# Fitting a nanobody to a crowded patch of charges

How does a binder cover a surface where greasy and charged side chains sit side by side? This site on a carbohydrate-binding protein mixes isoleucine and proline with glutamate, aspartate and arginine. Burying nonpolar surface can pay, but stripping water from a neighbouring charge has a cost.

The target sequence: MRKSIVSASNAGASPEVGEWLDLDSVARVEITSEDPAFPIEHALGKDVTTGWRASMTGPQIVRLLFDAPLAIRRIQLHFVDKVSERSQEFAVFAGEVGELGEVVRQQWNFSPHGTTEESEDYTVDLRDVTVLELRIDPDRSHDPKQSRHHASLQRLRLA

The starting nanobody: DVQLVESGGGLVQPGGSLRLSCAASGRFFNLLDFGWFRQAPGKEREFVVAITSGGSTYDAVSLEGRFTISRDNAKNTVYLQINSLRPEDTAVYYCASDFLLPEPGFSVANNYYYWGQGTLVTVSS

Predicted starting complex, target first:
Amino acid sequence: MRKSIVSASNAGASPEVGEWLDLDSVARVEITSEDPAFPIEHALGKDVTTGWRASMTGPQIVRLLFDAPLAIRRIQLHFVDKVSERSQEFAVFAGEVGELGEVVRQQWNFSPHGTTEESEDYTVDLRDVTVLELRIDPDRSHDPKQSRHHASLQRLRLA
Amino acid sequence: DVQLVESGGGLVQPGGSLRLSCAASGRFFNLLDFGWFRQAPGKEREFVVAITSGGSTYDAVSLEGRFTISRDNAKNTVYLQINSLRPEDTAVYYCASDFLLPEPGFSVANNYYYWGQGTLVTVSS
């Protein structure tokens, strides 16, 4: 049987072979903050480099506003912190403006002497999505000494 | 960054009513959940009421419905209506908020990241 991967050309080449959305071309992004050295484009673009980092400590939001409603079947997230001891929590909300629902929620403990990366890969069934929000609390302890951590995001991909 | 400023505290007589306001700064008011907490002298901070971004409300059972929370998204403001005031309601009242409150967990102060400075309510004898 002959086959061709016609739709894969829009997602680019990848060992994971899939049709990742080109977020730069289909969405606008709103964020609560960014460090200029680690802008949101470094976590959302085709060339994943240094990721995004908040310029403020505490909870952060990354909001994607899609130019047209679309379906989302896969959410992939990658976080890296090799320095901090912290208990991160994030959740993804999606839907229409004013009618977002929680899709996934995850907690993760970072430790420089233990786990320094979090990778999540969710299969979902979202339809007619116009807004997707990633909400991150970099440390749920809210201890002033611990809660002074900056949120970061190495990569967010959607399919 | 979210900043919360309470107002409307003061001296009131027993049996009276009072409305507190919590003005919130920042772009994402519509995404925030809000709670009111209070702290009487020498006591730990206690939960009063909460309102979600979707408008659902939760209240402390021990306060028997005398405390009502509401929100006005157009004014970026949350309100606490206090009815049938009693001397034991004397406390500093704090507005608190968060983007990522777990369900359940609205009554747990440590789940809230953003806090106002508080406003004092004194119920005279």

Numbering runs sequentially along each chain, without an antibody scheme. All structures and binding effects here are computed, not measured.

The nanobody engages mainly through two loops. CDR1 meets target strands around Thr32, Ile61 and Glu133, while CDR3 reaches from target Pro59 across Arg135 to the loop carrying Arg140 and His142. Each variant is built from and compared with the working design, the best so far. Edited positions always belong to the binder.

## 1. Asn111Glu

Once Asn111Glu is made, the predicted interaction is about as strong as before. Asn111, in CDR3, only grazes target Arg140 and His142. Glutamate forms a salt bridge with Arg140 but also sits near target Glu89, so attraction and repulsion may cancel. The edit is not kept.

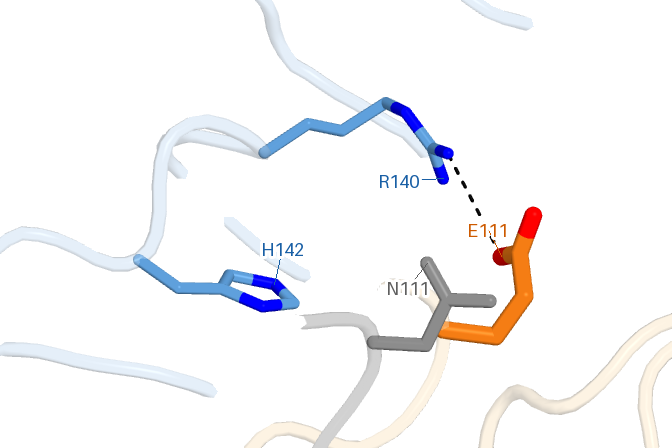
Asn111Glu beside target Arg140 and His142, with the old side chain gray, the new one orange and target residues blue. Throughout, dashed lines are the polar contacts of just the one model drawn; the text follows the consensus of the predictions, so the two can differ.

## 2. Leu31Phe/Phe99Leu

Calculations indicate that Leu31Phe/Phe99Leu strongly disfavors complex formation. Originally, Leu31 in CDR1 rests against target Glu133, while Phe99 in CDR3 covers Ile61 and makes a backbone hydrogen bond to Arg135. The variant has no reliable placement on the target, and either edit could be responsible.

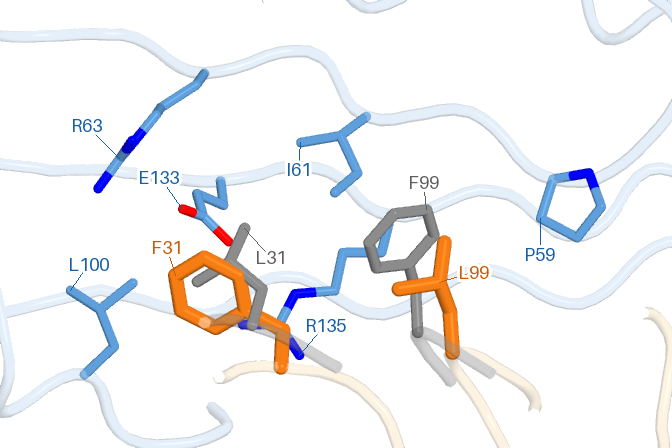
Leu31Phe/Phe99Leu near target Ile61, Arg63, Glu133 and Arg135.

## 3. Phe34Met/Ala109Glu

In the model, Phe34Met/Ala109Glu leaves the binder about as sticky as it was. Neither position 34 in CDR1 nor 109 in CDR3 holds a consistent target contact before or after, which probably explains the indifference. Neither edit is kept.

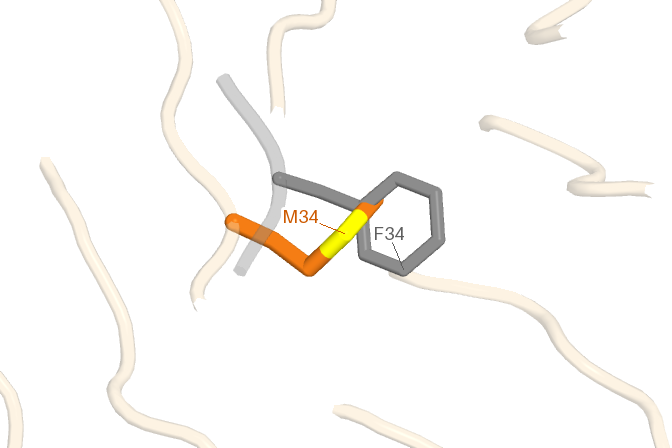
Phe34Met, with no target residue close enough to draw.

## 4. Leu31Lys/Pro102Glu

A first look at Leu31Lys/Pro102Glu: it seems to hurt predicted binding badly. Lysine could in principle pair with target Glu133, and glutamate with Arg105 or Arg140, which CDR3's Pro102 brushes. Yet no dependable complex emerges. Losing proline's rigidity may matter, though the edits cannot be separated.

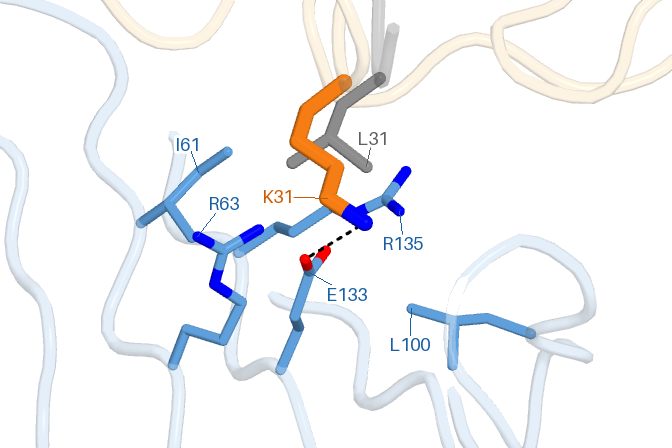
Leu31Lys among target Ile61, Arg63, Glu133 and Arg135.

## 5. Leu31Gly/Asn111Arg

The Leu31Gly/Asn111Arg variant is predicted to bind about as well as the working design. Glycine gives up the packing against target Glu133 and only skims Arg135, while Arg111 brings a like charge near target Arg140. Unless the effects offset, neither position contributes much. The starting sequence stays.

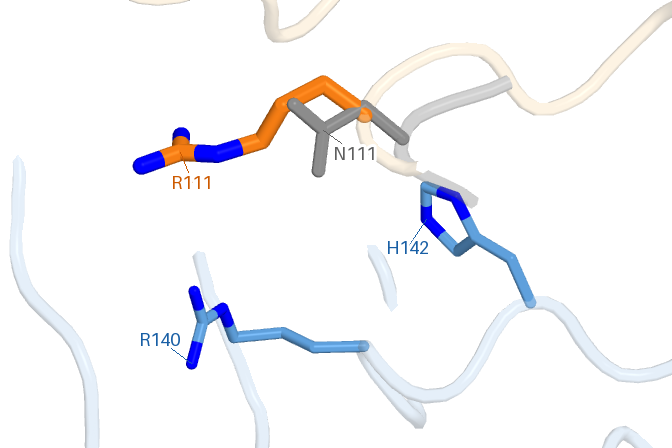
Asn111Arg next to target Arg140 and His142.

## 6. Phe28Trp/Leu100Met

With Phe28Trp/Leu100Met in place, the computed interaction is strengthened. In CDR1, tryptophan keeps phenylalanine's contacts with target Thr32, Ile61 and Arg63, and its larger ring also reaches Glu30 and Ile31.

In CDR3, Met100 trades target Ala91 and Asp137 for Ile136, retaining Glu89, Phe90, Arg135 and the backbone hydrogen bond to Arg105. Broader ring coverage and a more flexible chain could each help. Both edits enter the working design.

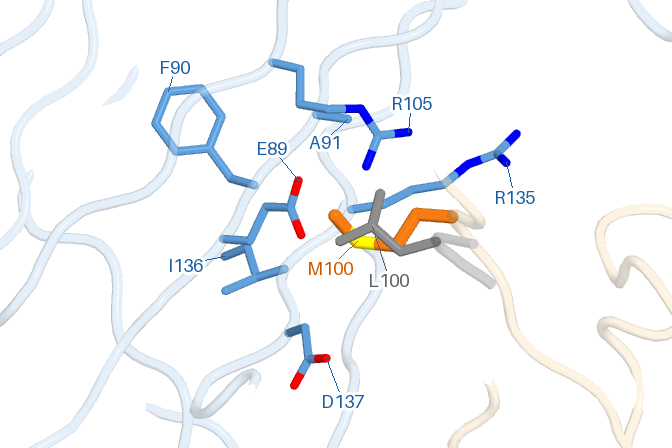
Leu100Met amid target Glu89, Phe90, Arg105, Arg135 and Ile136.

## 7. Leu31Phe/Phe99Leu with Trp28 and Met100

Calculations on the updated design indicate that Leu31Phe/Phe99Leu again heavily disfavors the complex. Leu99 lies against target Pro59 and Ile61 and keeps the backbone bond to Arg135. Phe31 leaves target Glu133 for Ile61 and Arg63, the very residues that binder Trp28 loses, so the two rings may compete for one surface.

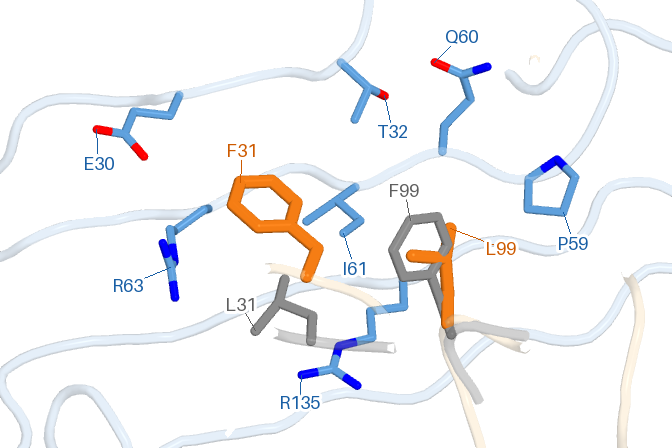
Leu31Phe/Phe99Leu near target Pro59, Ile61, Arg63 and Arg135.

## 8. Asn111Tyr/Tyr113Leu

As modelled, Asn111Tyr/Tyr113Leu makes the binder far less sticky, with no trustworthy binding arrangement. Tyr113 in CDR3 had covered target Gly58, Pro59 and His142, and flat rings stack well on proline and histidine. Its loss is the likelier cause, although tyrosine might also be too bulky at 111.

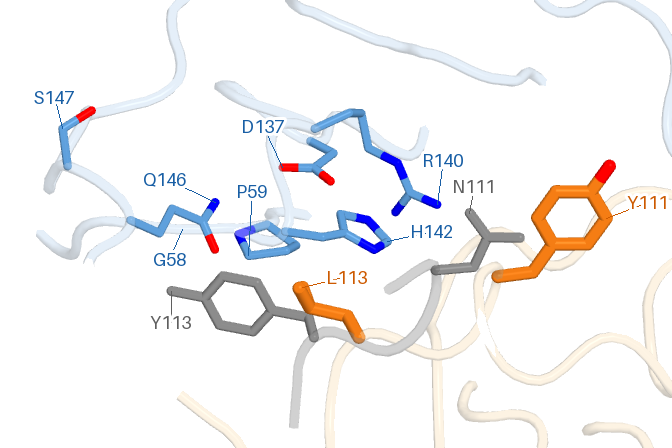
Asn111Tyr/Tyr113Leu near target Gly58, Pro59, Arg140 and His142.

## 9. Trp28Asn

On to Trp28Asn, which seems to damage predicted binding severely. The model no longer settles on a complex. A small polar amide presumably cannot replace a ring spanning the target's Glu30 to Thr32 stretch and the neighbouring Ile61 and Arg63.

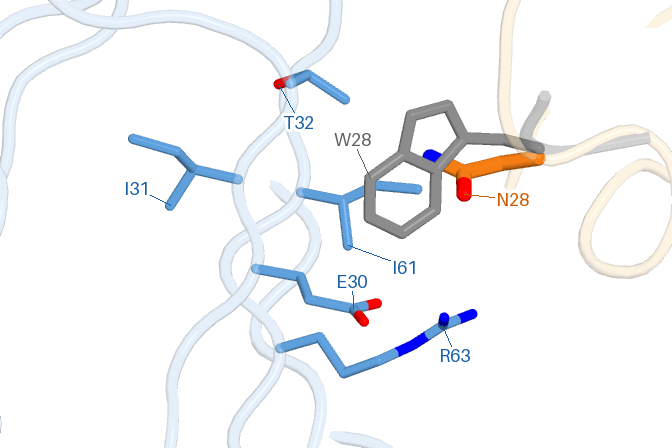
Trp28Asn laid onto the earlier design's pose, by target Glu30, Ile31, Thr32, Ile61 and Arg63.

## 10. Leu101Phe/Asn110Arg

The Leu101Phe/Asn110Arg variant is expected to bind much worse. Both edits lie in CDR3. Arg110 preserves the backbone hydrogen bond to target His142, but Phe101 loses leucine's light touch on Arg105, and binder Met100 slips off Ile136. These small shifts do not fully explain so large a drop.

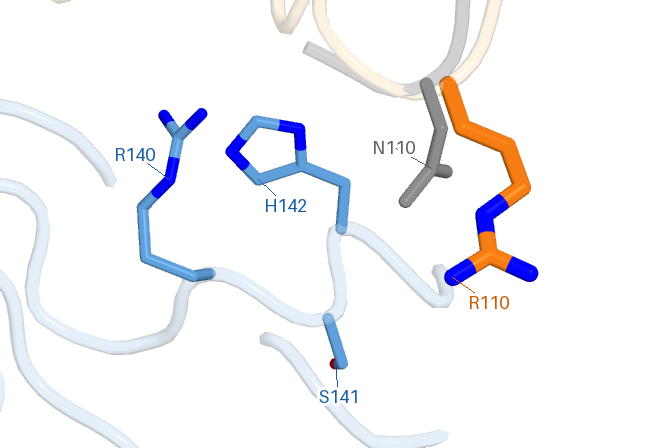
Asn110Arg beside target Arg140, Ser141 and His142.

## 11. Asp98Leu

After Asp98Leu, the predicted interaction is stronger. This CDR3 aspartate had a salt bridge to target Arg140 in the starting design, but it also sits near the acidic Asp137. Leucine removes that repulsion and nestles against target Pro59, which binder Phe99 now contacts too. Binder Arg27 also pairs with target Glu30, while approaching Arg63.

Replacing an awkward charge with nonpolar packing plausibly explains the gain. Leu98 joins the working design.

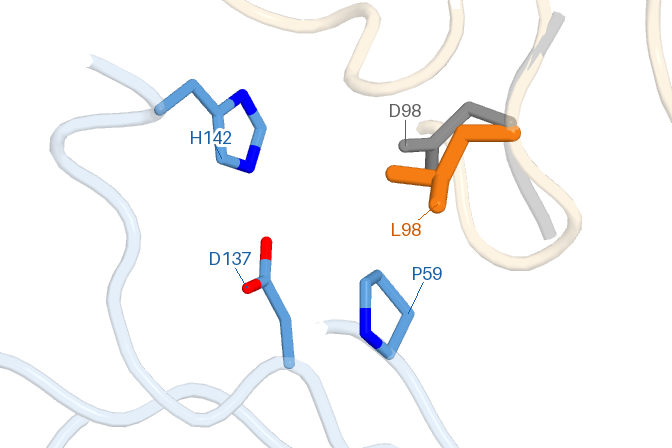
Asp98Leu near target Pro59, Asp137 and His142.

## 12. Pro102Ser

Calculations indicate that Pro102Ser disfavors complex formation. Proline makes only glancing contact with target Arg105, as does serine with Arg105 and Glu102. The contacts offer little explanation, but proline may hold CDR3 in a useful shape.

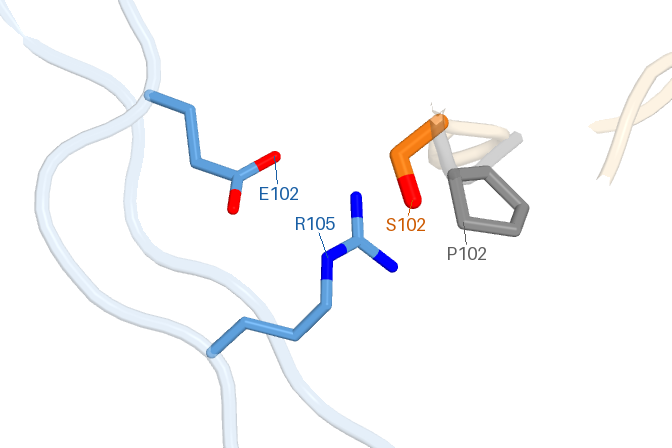
Pro102Ser near target Glu102 and Arg105.

## 13. Leu31Val/Asn110Arg

In the model, Leu31Val/Asn110Arg renders the binder stickier. Valine exchanges packing on target Glu133 for faint contacts with Ile61, Arg63, Glu133 and Arg135. Position 110 keeps its backbone bond to His142, and binder Arg27 loses both its salt bridge to Glu30 and its repulsive approach to Arg63.

The contacts single out neither edit, and both are carried forward. Arg110's presence here makes Phe101 the likelier culprit in variant 10, though the backgrounds differ.

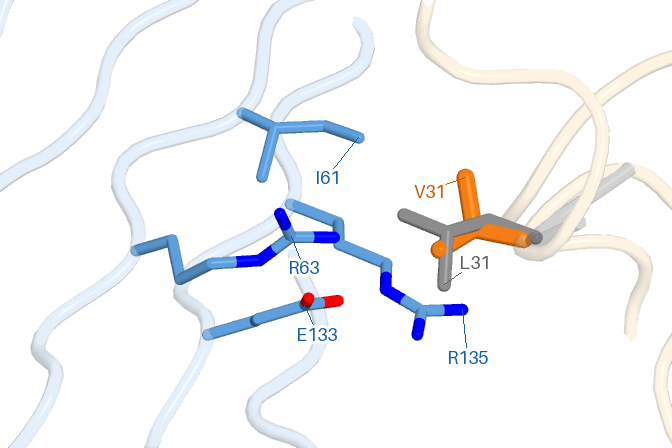
Leu31Val among target Ile61, Arg63, Glu133 and Arg135.

## 14. Phe99Leu

Now Phe99Leu alone: it seems to weaken predicted binding sharply. Phenylalanine spans target Pro59, Gln60, Ile61 and Arg135, whereas leucine reaches only Pro59 and Ile61. The backbone bond to Arg135 disappears, as do those from binder Met100 to Arg105 and binder Tyr112 to His142.

The ring appears to seat much of CDR3, and its loss may also account for variants 2 and 7.

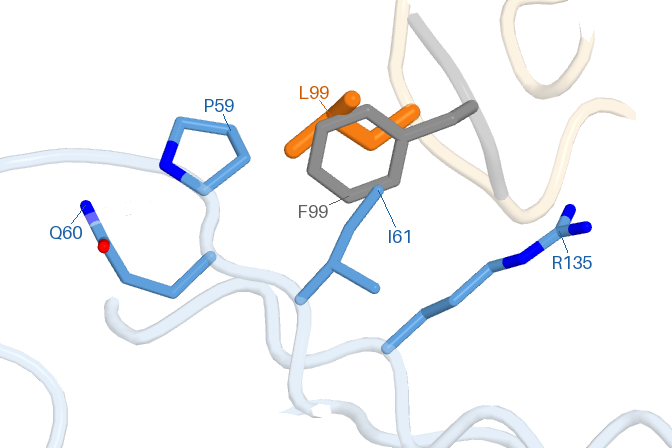
Phe99Leu against target Pro59, Gln60, Ile61 and Arg135.

## 15. Val31Leu/Met100Phe

The Val31Leu/Met100Phe variant is predicted to bind far worse and finds no convincing position on the target. Leu31 was tolerated earlier, so suspicion falls on Phe100. A rigid ring may not fit where methionine lies among target Glu89, Phe90, Arg135, Ile136 and Asp137.

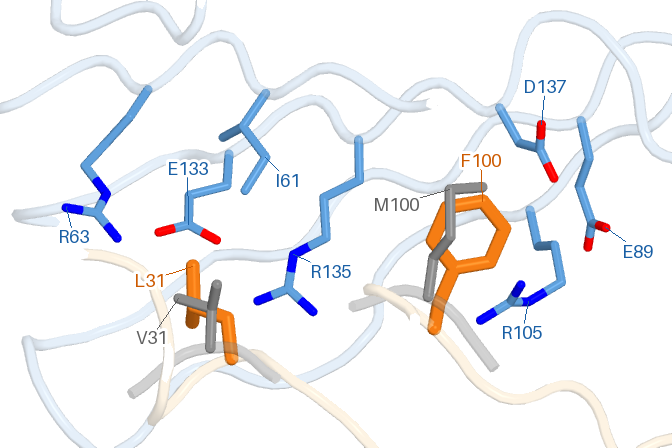
Val31Leu/Met100Phe near target Ile61, Glu89, Arg105, Arg135 and Asp137.

## 16. Tyr112Glu/Tyr113Val

Once Tyr112Glu/Tyr113Val is made, the computed interaction is badly undermined, leaving no credible complex. Tyr112 had bonded to target His142 through its backbone, while Tyr113 covered Gly58, Pro59 and His142. The result echoes variant 8, but neither variant changes Tyr113 alone.

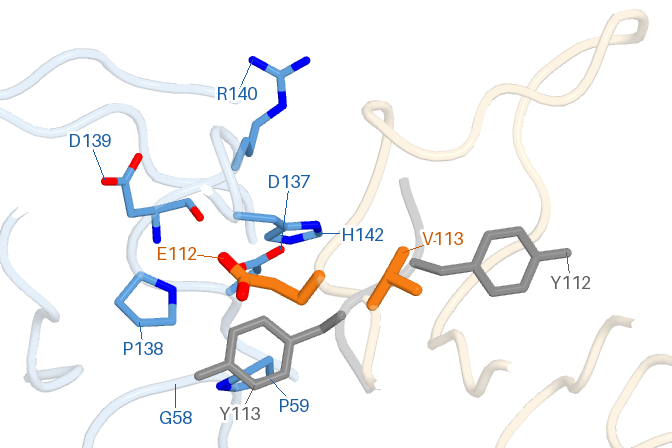
Tyr112Glu/Tyr113Val laid onto the earlier design's pose, near target Gly58, Pro59, Asp137 and His142.

## 17. Tyr114Met

Calculations indicate that Tyr114Met greatly disfavors the complex, and the binder's placement becomes uncertain. Tyr114 has only marginal contact with target Pro59, too little to explain this. Its ring may instead support the base of CDR3.

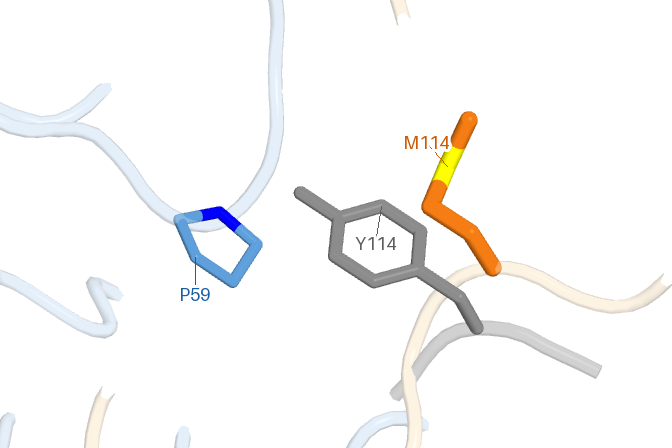
Tyr114Met beside target Pro59.

## What this target wants

The best design is variant 13, carrying Phe28Trp/Leu31Val/Asp98Leu/Leu100Met/Asn110Arg. Its interface is confidently modelled, and its predicted binding is far better than the starting nanobody's.

The final sequence: DVQLVESGGGLVQPGGSLRLSCAASGRWFNVLDFGWFRQAPGKEREFVVAITSGGSTYDAVSLEGRFTISRDNAKNTVYLQINSLRPEDTAVYYCASLFMLPEPGFSVARNYYYWGQGTLVTVSS

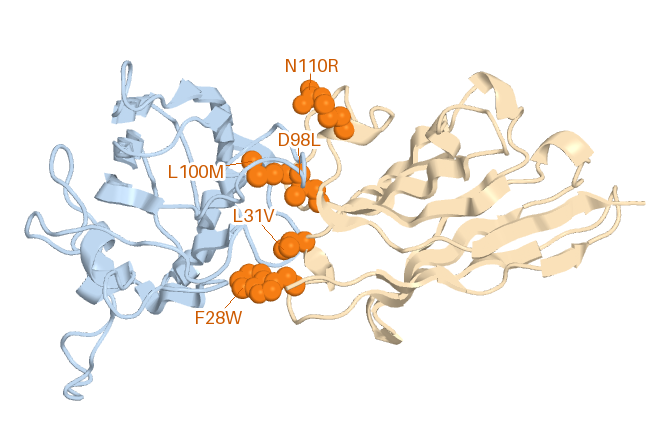
The whole final complex, with the target pale blue, the binder pale orange and side chains that differ from the start as orange spheres.

The predictions favor broad packing, even beside the target's charges. Binder position 28 wants a large aromatic over target Thr32, Ile61 and Arg63. In CDR3, the favored core is leucine at 98 against Pro59, phenylalanine at 99 across Ile61 and Arg135, and flexible methionine at 100 between Glu89 and Ile136. Tyr113 covers Pro59 and His142, while backbone hydrogen bonds fasten CDR3 to target Arg105, Arg135 and His142.

The models also favor keeping binder Pro102 and Tyr114 despite their sparse contacts. Less certainly, they prefer a compact residue at 31, leucine at 101 and tyrosine at 112. Adding a charge at 111 shows no clear benefit. They argue against an acid at 98 beside target Asp137, a rigid ring at 100, and giving up the aromatics at 28, 99 or 113.